# An antibody against a roadblock/LC7 domain, one step at a time

A glutamate, acidic and ready to accept hydrogen bonds, sits on a helix at our binding site. The target is a roadblock/LC7 domain-containing protein from Flavobacteriaceae, and the binder is an antibody Fv. Every structure here is modeled, so read each effect on binding as a prediction, never a measurement.

The target sequence: MHPLLQISMIDLNKLKEETGANIVVIADKDGKIIDSINTEYSKNLALMGQAAFSMCNNLLNDISSSSLDQLIARSADNYFIVNKIKSDNLVLIASDNLSRFGLVLKYMNSINNKY

The starting design: VH: QVQLQQSGAELARPGASVKLSCKASGYNSLYTFINWVKQRTGQGLEWIGEIHLLLGKTYYNEKFKGKATLTADKSSSTAYMQLSSLTSEDSAVYFCTRPGLRFGKGSTGFAYWGQGTLVTVSA VL: QAVVTQESALTTSPGETVTLTCRSSTGAITTSNSPNWVQEKPDHLFTGLIGGTSNRAPGVPARFSGSLIGDKAALTITGAQTEDEAIYFCALLYNYLYVFGGGTKLTVL

The two are predicted to dock like this:
Amino acid sequence: MHPLLQISMIDLNKLKEETGANIVVIADKDGKIIDSINTEYSKNLALMGQAAFSMCNNLLNDISSSSLDQLIARSADNYFIVNKIKSDNLVLIASDNLSRFGLVLKYMNSINNKY
Amino acid sequence: QVQLQQSGAELARPGASVKLSCKASGYNSLYTFINWVKQRTGQGLEWIGEIHLLLGKTYYNEKFKGKATLTADKSSSTAYMQLSSLTSEDSAVYFCTRPGLRFGKGSTGFAYWGQGTLVTVSA
Amino acid sequence: QAVVTQESALTTSPGETVTLTCRSSTGAITTSNSPNWVQEKPDHLFTGLIGGTSNRAPGVPARFSGSLIGDKAALTITGAQTEDEAIYFCALLYNYLYVFGGGTKLTVL
């Protein structure tokens, strides 16, 4: 696999800067970390995020015969987002900065179009 | 608050097996990894491995593969470690420990510790 | 397999600043190794002090701080107290695997 084709196009430092996220993770379809910036909690986010994504994907497929592209979980003071990109890898972020949520979501949607 | 309650001391003969338990309670205890750590008398710490209480995913120190088997019962929020084919080298105090779950400030990998379980292997 | 190295022993006095270090056999320690510091007091009393390089656990006194200094992880005790006499372990994360250092016995005289 050429390192320039998929992984080199996702700059985790830029993603963290643009989103203001506390945690930024790229994981495979099984929740194994491919790359991350804050690894201490990233392992739990990747594993539980993938599990939640898979469960929601299965439910959506039963409801509408479509696959899940994005999972969003938001509370009063925190959120996380899990995007499935074309390689079936997952891009996960977690943030406690809700003031930028709309901008972050727009940025995360743009990632799905590129990767 | 967060508490890790470990099972009582074990006395075993060489070649036997023992199963230690670690009951986790308090904030988000089901949704995290429980780590196991070995301390022999007068020695440092060795990380054995970890298990996610809800999802059952395990990671092992290669040294302990075949020696330690980690399992979890999510309904009771309890992690287990079975030590097999015991030798005198397995005589130690075994701890369970878990991280803090808050990302950002205050996140630690070994925030909370159980009281330890003494395992003595003697002929 | 990675080896994590710490000073075997250090001595300090009450009120002095002391720095304990942690070195990785694989090269410079980065935030990706998520350095953790753990204190052991007599009778197997373990307390997590620092995680993620510099994040103090709740209830840990402000005199304890964590950092990266050069290629090493460091635990600094600013104004050491007699109750800080203990064994201090660092732990480094390598992918999914933690490796503990041998521990530093800190004596406060």
């Amino acid at each position: 696999m050429h390192p320039l084709l998929q992984i080199s196009m996702i700059d985790l430092n830029k993603l963290k800067e643009e989103t203001g996220a506390n945690i930024v993770v790229i994981a495979d379809k099984d929740g194994k970390i491919i790359d991350s910036i804050n690894t201490e909690y990233s392992k739990n986010l990747a594993l539980m995020g993938q599990a939640a994504f898979s469960m929601c994907n299965n439910l959506l497929n039963d409801i509408s015969s479509s696959s899940l592209d994005q999972l969003i979980a938001r509370s009063a003071d925190n959120y996380f987002i899990v995007n499935k990109i074309k390689s079936d890898n997952l891009v996960l972020i977690a943030s406690d900065n809700l003031s930028r949520f709309g901008l972050v979501l727009k940025y995360m949607n743009s990632i799905n179009n590129k990767y | 608050q967060v508490q890790l309650q470990q099972s009582g001391a074990e006395l075993a003969r060489p070649g036997a097996s023992v199963k230690l338990s670690c009951k986790a309670s308090g904030y988000n205890s089901l949704y995290t990894f429980i780590n196991w750590v070995k301390q022999r008398t007068g020695q440092g710490l060795e990380w054995i491995g970890e298990i996610h209480l809800l999802l059952g995913k395990t990671y092992y120190n290669e040294k302990f593969k075949g020696k330690a088997t980690l399992t979890a019962d999510k309904s009771s929020s309890t992690a287990y470690m079975q030590l097999s084919s015991l030798t005198s080298e397995d005589s130690a105090v075994y701890f369970c420990t878990r991280p803090g779950l808050r990302f950002g400030k205050g996140s630690t990998g070994f925030a909370y510790w159980g009281q330890g379980t003494l395992v003595t292997v003697s002929a | 397999q990675a080896v994590v190295t710490q000073e075997s022993a250090l001595t300090t006095s009450p009120g002095e600043t002391v720095t304990l270090t942690c070195r990785s056999s694989t090269g410079a320690i980065t935030t990706s190794n998520s350095p953790n510091w753990v204190q052991e007091k007599p009778d197997h009393l373990f307390t997590g002090l620092i995680g993620g390089t510099s994040n103090r656990a709740p209830g840990v006194p402000a005199r304890f701080s964590g950092s990266l200094i050069g290629d090493k992880a460091a635990l600094t005790i600013t104004g050491a107290q007699t109750e800080d006499e203990a064994i201090y372990f660092c732990a480094l994360l390598y992918n999914y695997l933690y490796v503990f250092g041998g521990g530093t016995k800190l004596t406060v005289l």

H: and L: mark the antibody's heavy and light chains, each numbered sequentially. Residues without a prefix belong to the target.

Our glutamate is Glu40, and the light chain meets it. Nearby, Lys43 forms a salt bridge with H:Glu50, while CDR-H2 covers Leu47, Met48 and Ala51. From CDR-H3, H:Phe103 reaches the strand residues Asn22, Ile23, Ala94 and Ser95. Each step alters the working design, the best so far, and is compared with it.

## 1. Three heavy-chain loops

With H:Tyr31Asn/H:Leu54Gln/H:Gly109Lys, predicted affinity is lower. Position 31 still hydrogen-bonds to Asn44 and touches Met48, but H:Gln54 only grazes the methionine that leucine rested against. H:Lys109 trades glycine's backbone bond to Glu40 for a salt bridge, yet brings its positive charge close to Lys43. Repulsion and poorer nonpolar packing may outweigh the new bridge, and we keep the starting design.

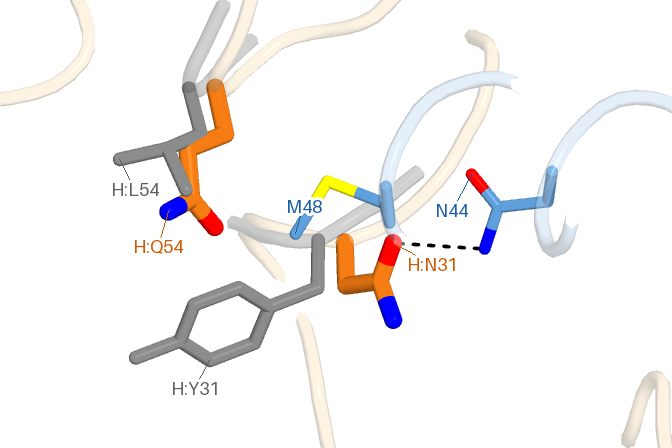
H:Tyr31Asn/H:Leu54Gln beside Asn44 and Met48, with old side chains gray, new ones orange and target residues blue. These views use one predicted model apiece and draw its polar contacts as dashes; a bond that most other predictions lack is treated as absent in the text.

## 2. Moving a glycine

H:Thr32Gly/H:Gly106Tyr is superior by the score and becomes the working design. Position 32 in CDR-H1 only brushes Asn44, before and after, and position 106 in CDR-H3 makes no consistent contact in either form. Elsewhere, L:Ser34 gains a hydrogen bond to Asn38. The loops may settle differently, but the changed residues' own contacts do not explain the gain.

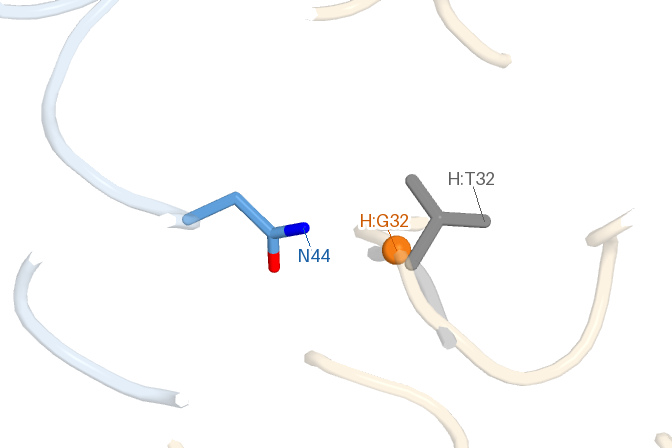
H:Thr32Gly near Asn44.

## 3. CDR-H3 and CDR-L3

Predicted affinity is far lower for H:Ser107Asn/L:Tyr96Ala, so we drop it. Position 107 lies against Tyr41 either way. L:Ala96 makes a backbone hydrogen bond to Lys43 but gives up the tyrosine's contact with Ile33, and the light chain's bonds to Asn38 disappear. Replacing a broad ring with a methyl group is the likelier cause, though the two changes are not separated.

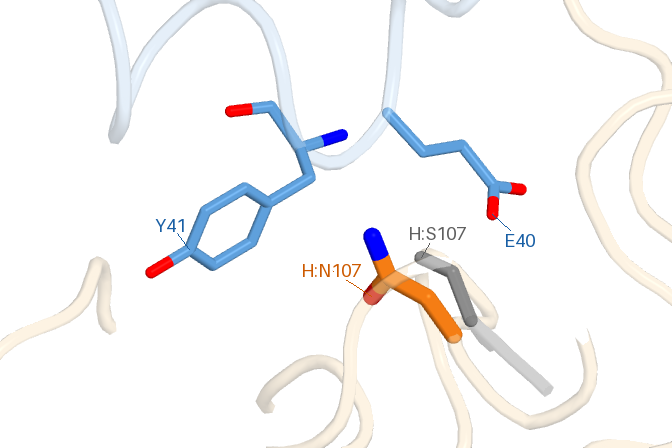
H:Ser107Asn with Glu40 and Tyr41.

## 4. Charges and a ring

H:Arg102Asp/H:Gly104Lys/L:Leu93Phe gives higher predicted affinity, and all three changes go forward. Aspartate lacks the arginine's faint contacts with Tyr41 and Asn44. H:Lys104 comes within reach of Asp96, a complementary charge, though only just. L:Phe93 covers Thr39 and Glu40 as leucine did, with a larger, flatter surface, and L:Tyr96 adds contacts with Lys32 and Lys43. Better light-chain packing is plausible, but no single change can claim the credit.

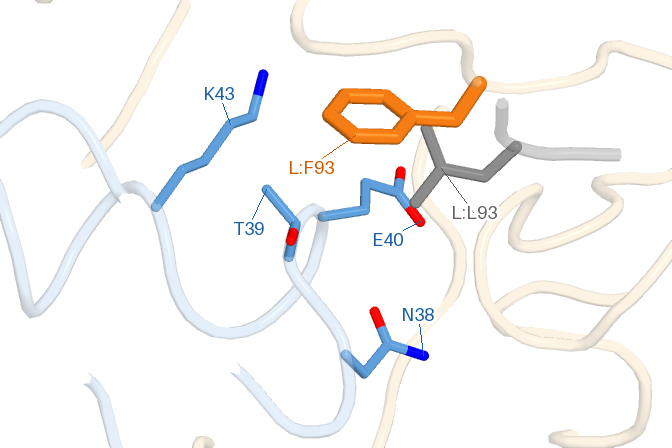
L:Leu93Phe among Asn38, Thr39, Glu40 and Lys43.

## 5. Around the glutamate

The combination H:Gly109Leu/L:Phe93Tyr/L:Tyr96Ser is inferior by the score and is set aside. Leucine reaches Glu40 more fully than glycine, but L:Tyr93 retains only Thr39, and L:Tyr98 loses its hydrogen bond to Glu40. Look at what L:Tyr96 was doing: touching Lys32, Ile33, Thr39 and Lys43 while bonding to the backbone of Ile33. Serine offers just a backbone bond to Lys43, probably too little in exchange.

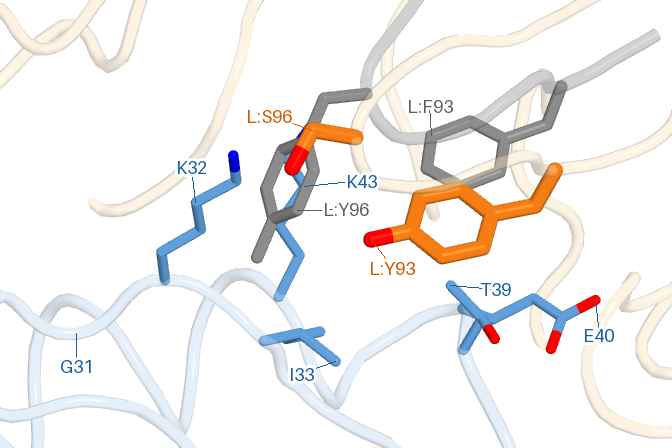
L:Tyr96Ser/L:Phe93Tyr with Lys32, Ile33, Thr39, Glu40 and Lys43.

## 6. Two aromatic positions

For H:Phe103Val/L:Tyr96Phe, predicted affinity is lower, and the working design stands. Short, branched valine leaves the Asn22, Ile23 and Ala94 patch and merely skims Asn78. L:Phe96 preserves most of tyrosine's packing, but without the hydroxyl it has no bond to the Ile33 backbone, and it also loses Lys32. Either loss could account for the result.

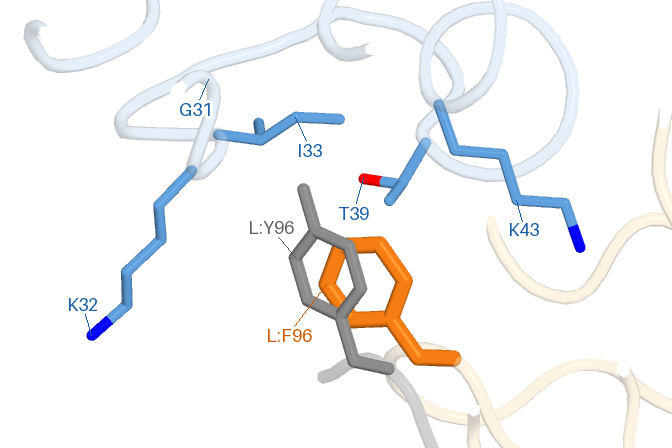
L:Tyr96Phe beside Lys32, Ile33, Thr39 and Lys43.

## 7. A loop and the framework

H:Tyr106Gly/L:Gly51Arg leaves predicted affinity about the same, and we do not adopt it. In the working design's current model, H:Tyr106 leans on Tyr41, which glycine hardly reaches. Its neighbors may compensate, as H:Lys105 meets Tyr41 and H:Thr108 meets Glu40. Framework position L:51 has no lasting target contact as either residue.

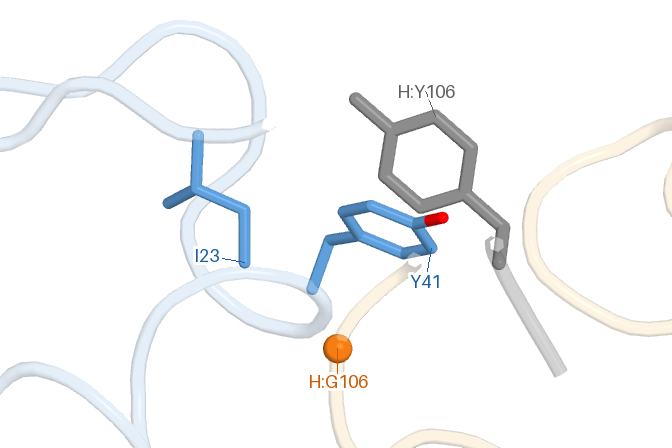
H:Tyr106Gly near Ile23 and Tyr41, with the old binder laid onto the new pose.

## 8. Polar side chains on the heavy chain

Predicted affinity comes out lower with H:Leu54His/H:Phe103Tyr/H:Ser107Asn, which we discard. Position 54 stays at the fringe of Met48, and position 107 loses its faint touch on Tyr41. H:Tyr103 keeps Asn22 and Ile23, exchanges Ala94 for Tyr41, and hydrogen-bonds to Tyr41 and Asn78. The contacts do not clearly explain the decline, but remember that polar groups must give up water to form such bonds.

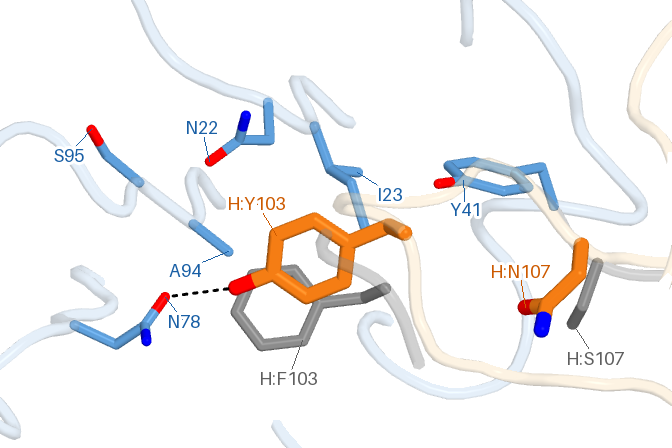
H:Phe103Tyr/H:Ser107Asn with Asn22, Ile23, Tyr41, Asn78 and Ala94.

## 9. Within CDR-H3

By the score, H:Asp102Asn/H:Tyr106Gly is roughly level, so the working design stays. Neither the acid nor the amide at 102 holds a target contact. Glycine again surrenders most of the contact with Tyr41, while H:Phe103 extends to Ser95 and Asp96. Together with step 7, this suggests that the ring at 106 is dispensable.

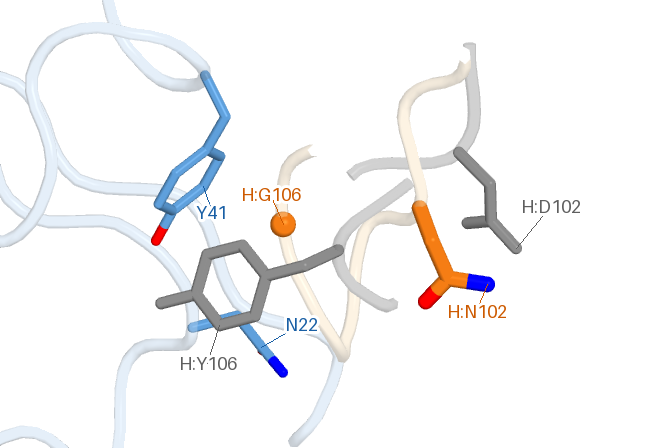
H:Tyr106Gly/H:Asp102Asn near Asn22 and Tyr41.

## 10. CDR-H1 and two light-chain loops

H:Tyr31Ser/L:Asn36Tyr/L:Tyr98His has lower predicted affinity and goes no further. H:Ser31 keeps Met48 and adds a backbone bond to Asn44. Across the interface, however, L:Tyr36 loses asparagine's marginal contact with Glu40, and the shorter L:His98 cannot reproduce tyrosine's packing and hydrogen bond there. L:Ser34 loses its bond to Glu40 too. Depriving the carboxylate of hydroxyl donors is a likely cost.

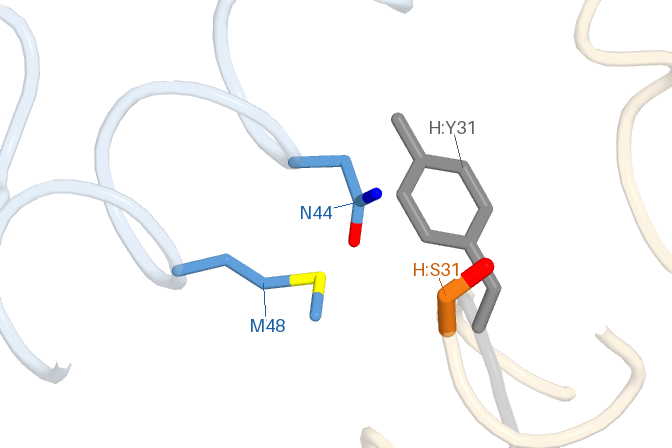
H:Tyr31Ser beside Asn44 and Met48.

## 11. Aliphatic residues in CDR-L3

With H:Ser107Arg/L:Phe93Leu/L:Tyr98Val, predicted affinity is far lower, and we keep the working design. H:Arg107 finds no partner where serine brushed Tyr41. L:Leu93 holds Thr39 but not Glu40, and L:Val98 is out of contact altogether. Although L:Asn36 gains a bond to Glu40, it apparently cannot replace the rings and hydroxyl that surrounded it.

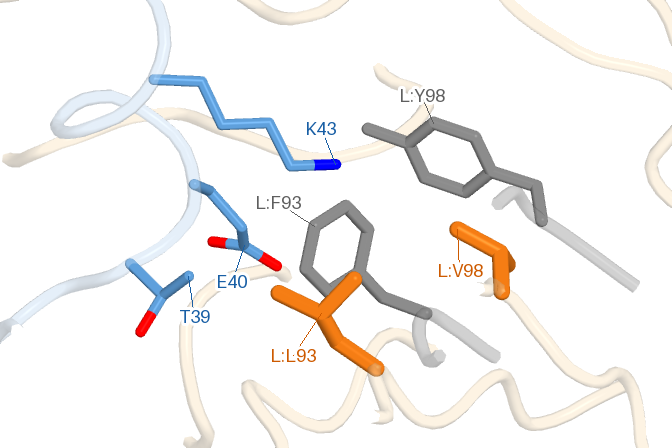
L:Phe93Leu/L:Tyr98Val with Thr39, Glu40 and Lys43.

## 12. Two tyrosines, two glycines

Predicted affinity is higher for H:Tyr31Gly/H:Tyr106Gly, our new working design. H:Gly31 gives up Met48 and bonds to Asn44 through its backbone. H:Gly106 loosens contact with Tyr41, while H:Phe103 gains a backbone bond to that tyrosine and spreads onto Ser95 and Asp96.

Since H:Tyr106Gly featured in two level steps, position 31 may be the difference, though it is never changed alone. Serine made the same bond in step 10, so the bond alone does not ensure a gain. Glycine's flexibility may help.

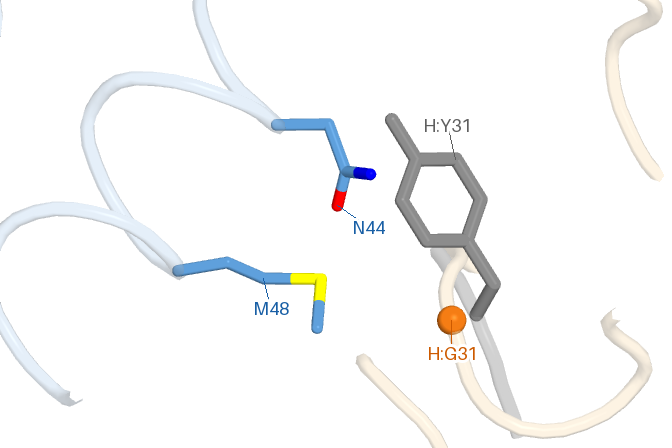
H:Tyr31Gly beside Asn44 and Met48.

## 13. Moving a serine

H:Leu54Ser/L:Ser34Val is far inferior by the score and is dropped. Position 54 remains peripheral to Met48. L:Val34 sits against Thr39 and Glu40 but cannot donate serine's hydrogen bond to the carboxylate. Backbone bonds to Asn22, Asn38 and Tyr41 vanish elsewhere, suggesting that the disturbance spreads well beyond the missing hydroxyl.

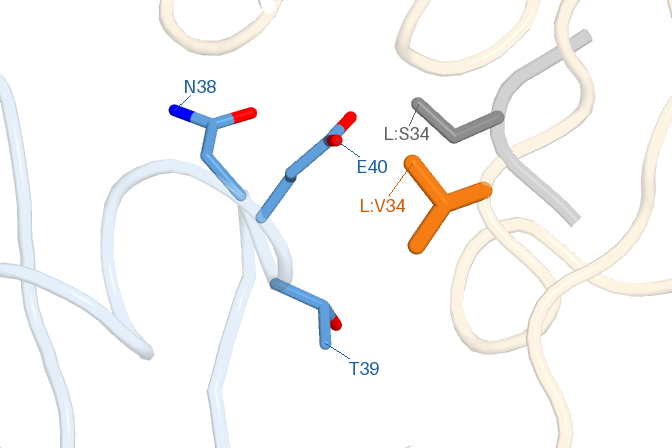
L:Ser34Val with Asn38, Thr39 and Glu40.

## 14. Small nonpolar side chains

We see far lower predicted affinity with H:Leu54Val/H:Asp102Ala/L:Tyr98Val, and carry none of it forward. H:Val54 loses even the slight contact with Met48. H:Asp102, whose backbone now bonds to Tyr41, gives way to an alanine that simply rests against it. L:Val98 again abandons Glu40. That change is shared with step 11, making it a strong suspect in both.

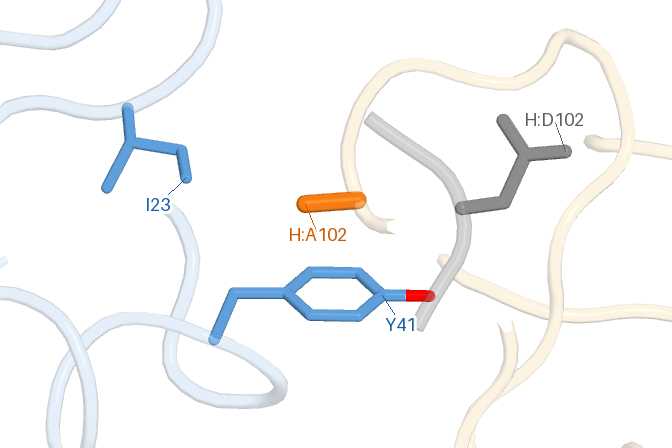
H:Asp102Ala near Ile23 and Tyr41.

## 15. A pair in CDR-L3

For L:Phe93Val/L:Tyr96Leu, predicted affinity is far lower, leaving the working design in place. Valine reaches neither Thr39 nor Glu40. Leucine keeps Lys43 but loses Lys32, Thr39 and the bond to Ile33. CDR-H3 also loses backbone bonds to Asn22 and Tyr41, so these light-chain rings may help position the whole antibody.

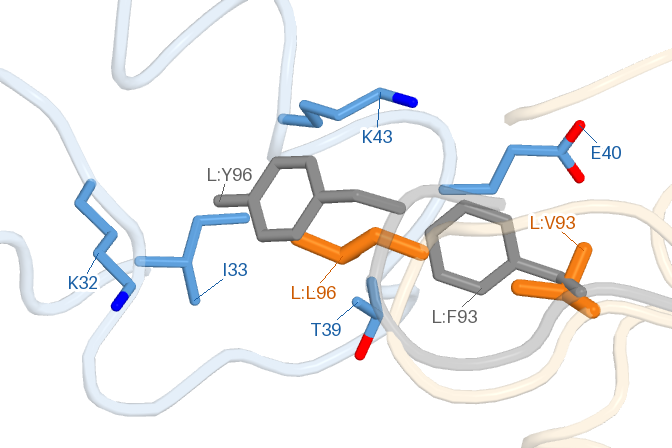
L:Tyr96Leu/L:Phe93Val with Lys32, Ile33, Thr39, Glu40 and Lys43.

## 16. Both phenylalanines

H:Phe103Leu/H:Gly106Tyr/L:Phe93Pro proves far inferior by the score and is not kept. H:Leu103 retains contact with Asn22 and Ile23, but loses Ala94, Ser95, Asp96 and the backbone bonds. L:Pro93 scarcely meets Glu40 and could distort its loop. H:Tyr106 finds Asn38, while the salt bridge from H:Lys104 to Asp96 breaks. Smaller side chains seem unable to cover what the two rings did.

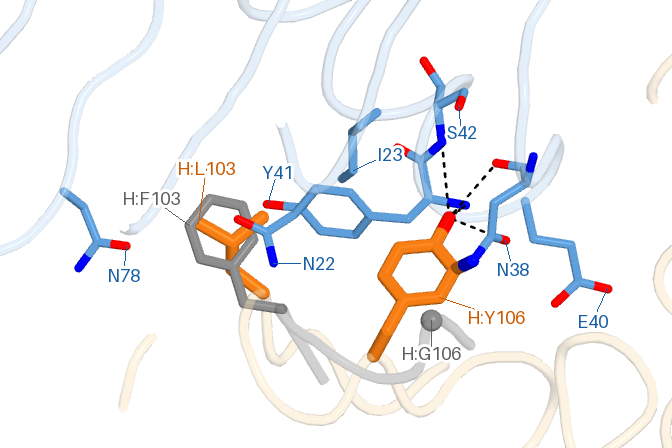
H:Phe103Leu/H:Gly106Tyr with Asn22, Ile23, Asn38, Glu40 and Tyr41.

## What this target wants

The best design comes from step 12, with a confidently modeled interface and far higher predicted affinity than the start. It carries H:Tyr31Gly/H:Thr32Gly/H:Arg102Asp/H:Gly104Lys/L:Leu93Phe, and H:106 is back to glycine.

The final design: VH: QVQLQQSGAELARPGASVKLSCKASGYNSLGGFINWVKQRTGQGLEWIGEIHLLLGKTYYNEKFKGKATLTADKSSSTAYMQLSSLTSEDSAVYFCTRPGLDFKKGSTGFAYWGQGTLVTVSA VL: QAVVTQESALTTSPGETVTLTCRSSTGAITTSNSPNWVQEKPDHLFTGLIGGTSNRAPGVPARFSGSLIGDKAALTITGAQTEDEAIYFCALFYNYLYVFGGGTKLTVL

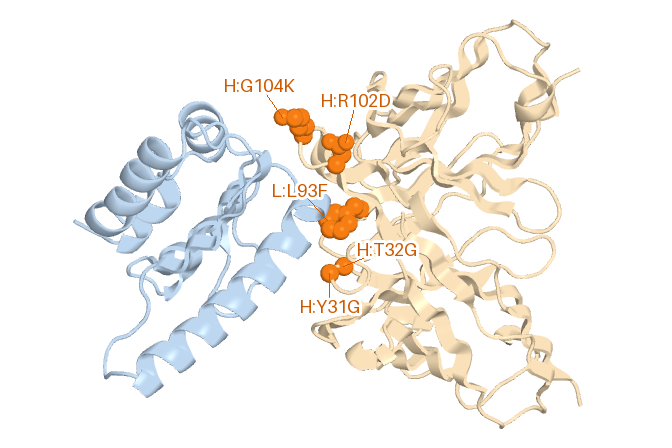
The whole final complex, target pale blue and binder pale orange, with side chains that differ from the start as orange spheres.

Because changes always came in groups, we infer each position's preference. The predictions favor hydroxyl donors around Glu40, from L:Ser34, L:Tyr98 and H:Ser107. They also favor aromatic surfaces: L:Phe93 over Thr39 and Glu40, L:Tyr96 between Lys32 and Lys43 with its bond to Ile33, and H:Phe103 across the strand patch.

Complementary charges pair H:Glu50 with Lys43 and H:Lys104 with Asp96. H:His52 and the backbone of H:Gly31 bond to Asn44, while H:Phe33 and H:Leu55 supply nonpolar cover around Leu47. H:Glu50, H:His52, H:Phe33 and H:Leu55 are never varied, so their support comes from modeled contacts alone.

The predictions argue against shrinking the rings at H:103, L:93, L:96 and L:98, removing donors from Glu40, or bringing a positive charge close to Lys43. Above all, they favor keeping those rings and hydroxyls, even when a replacement offers a new hydrogen bond elsewhere.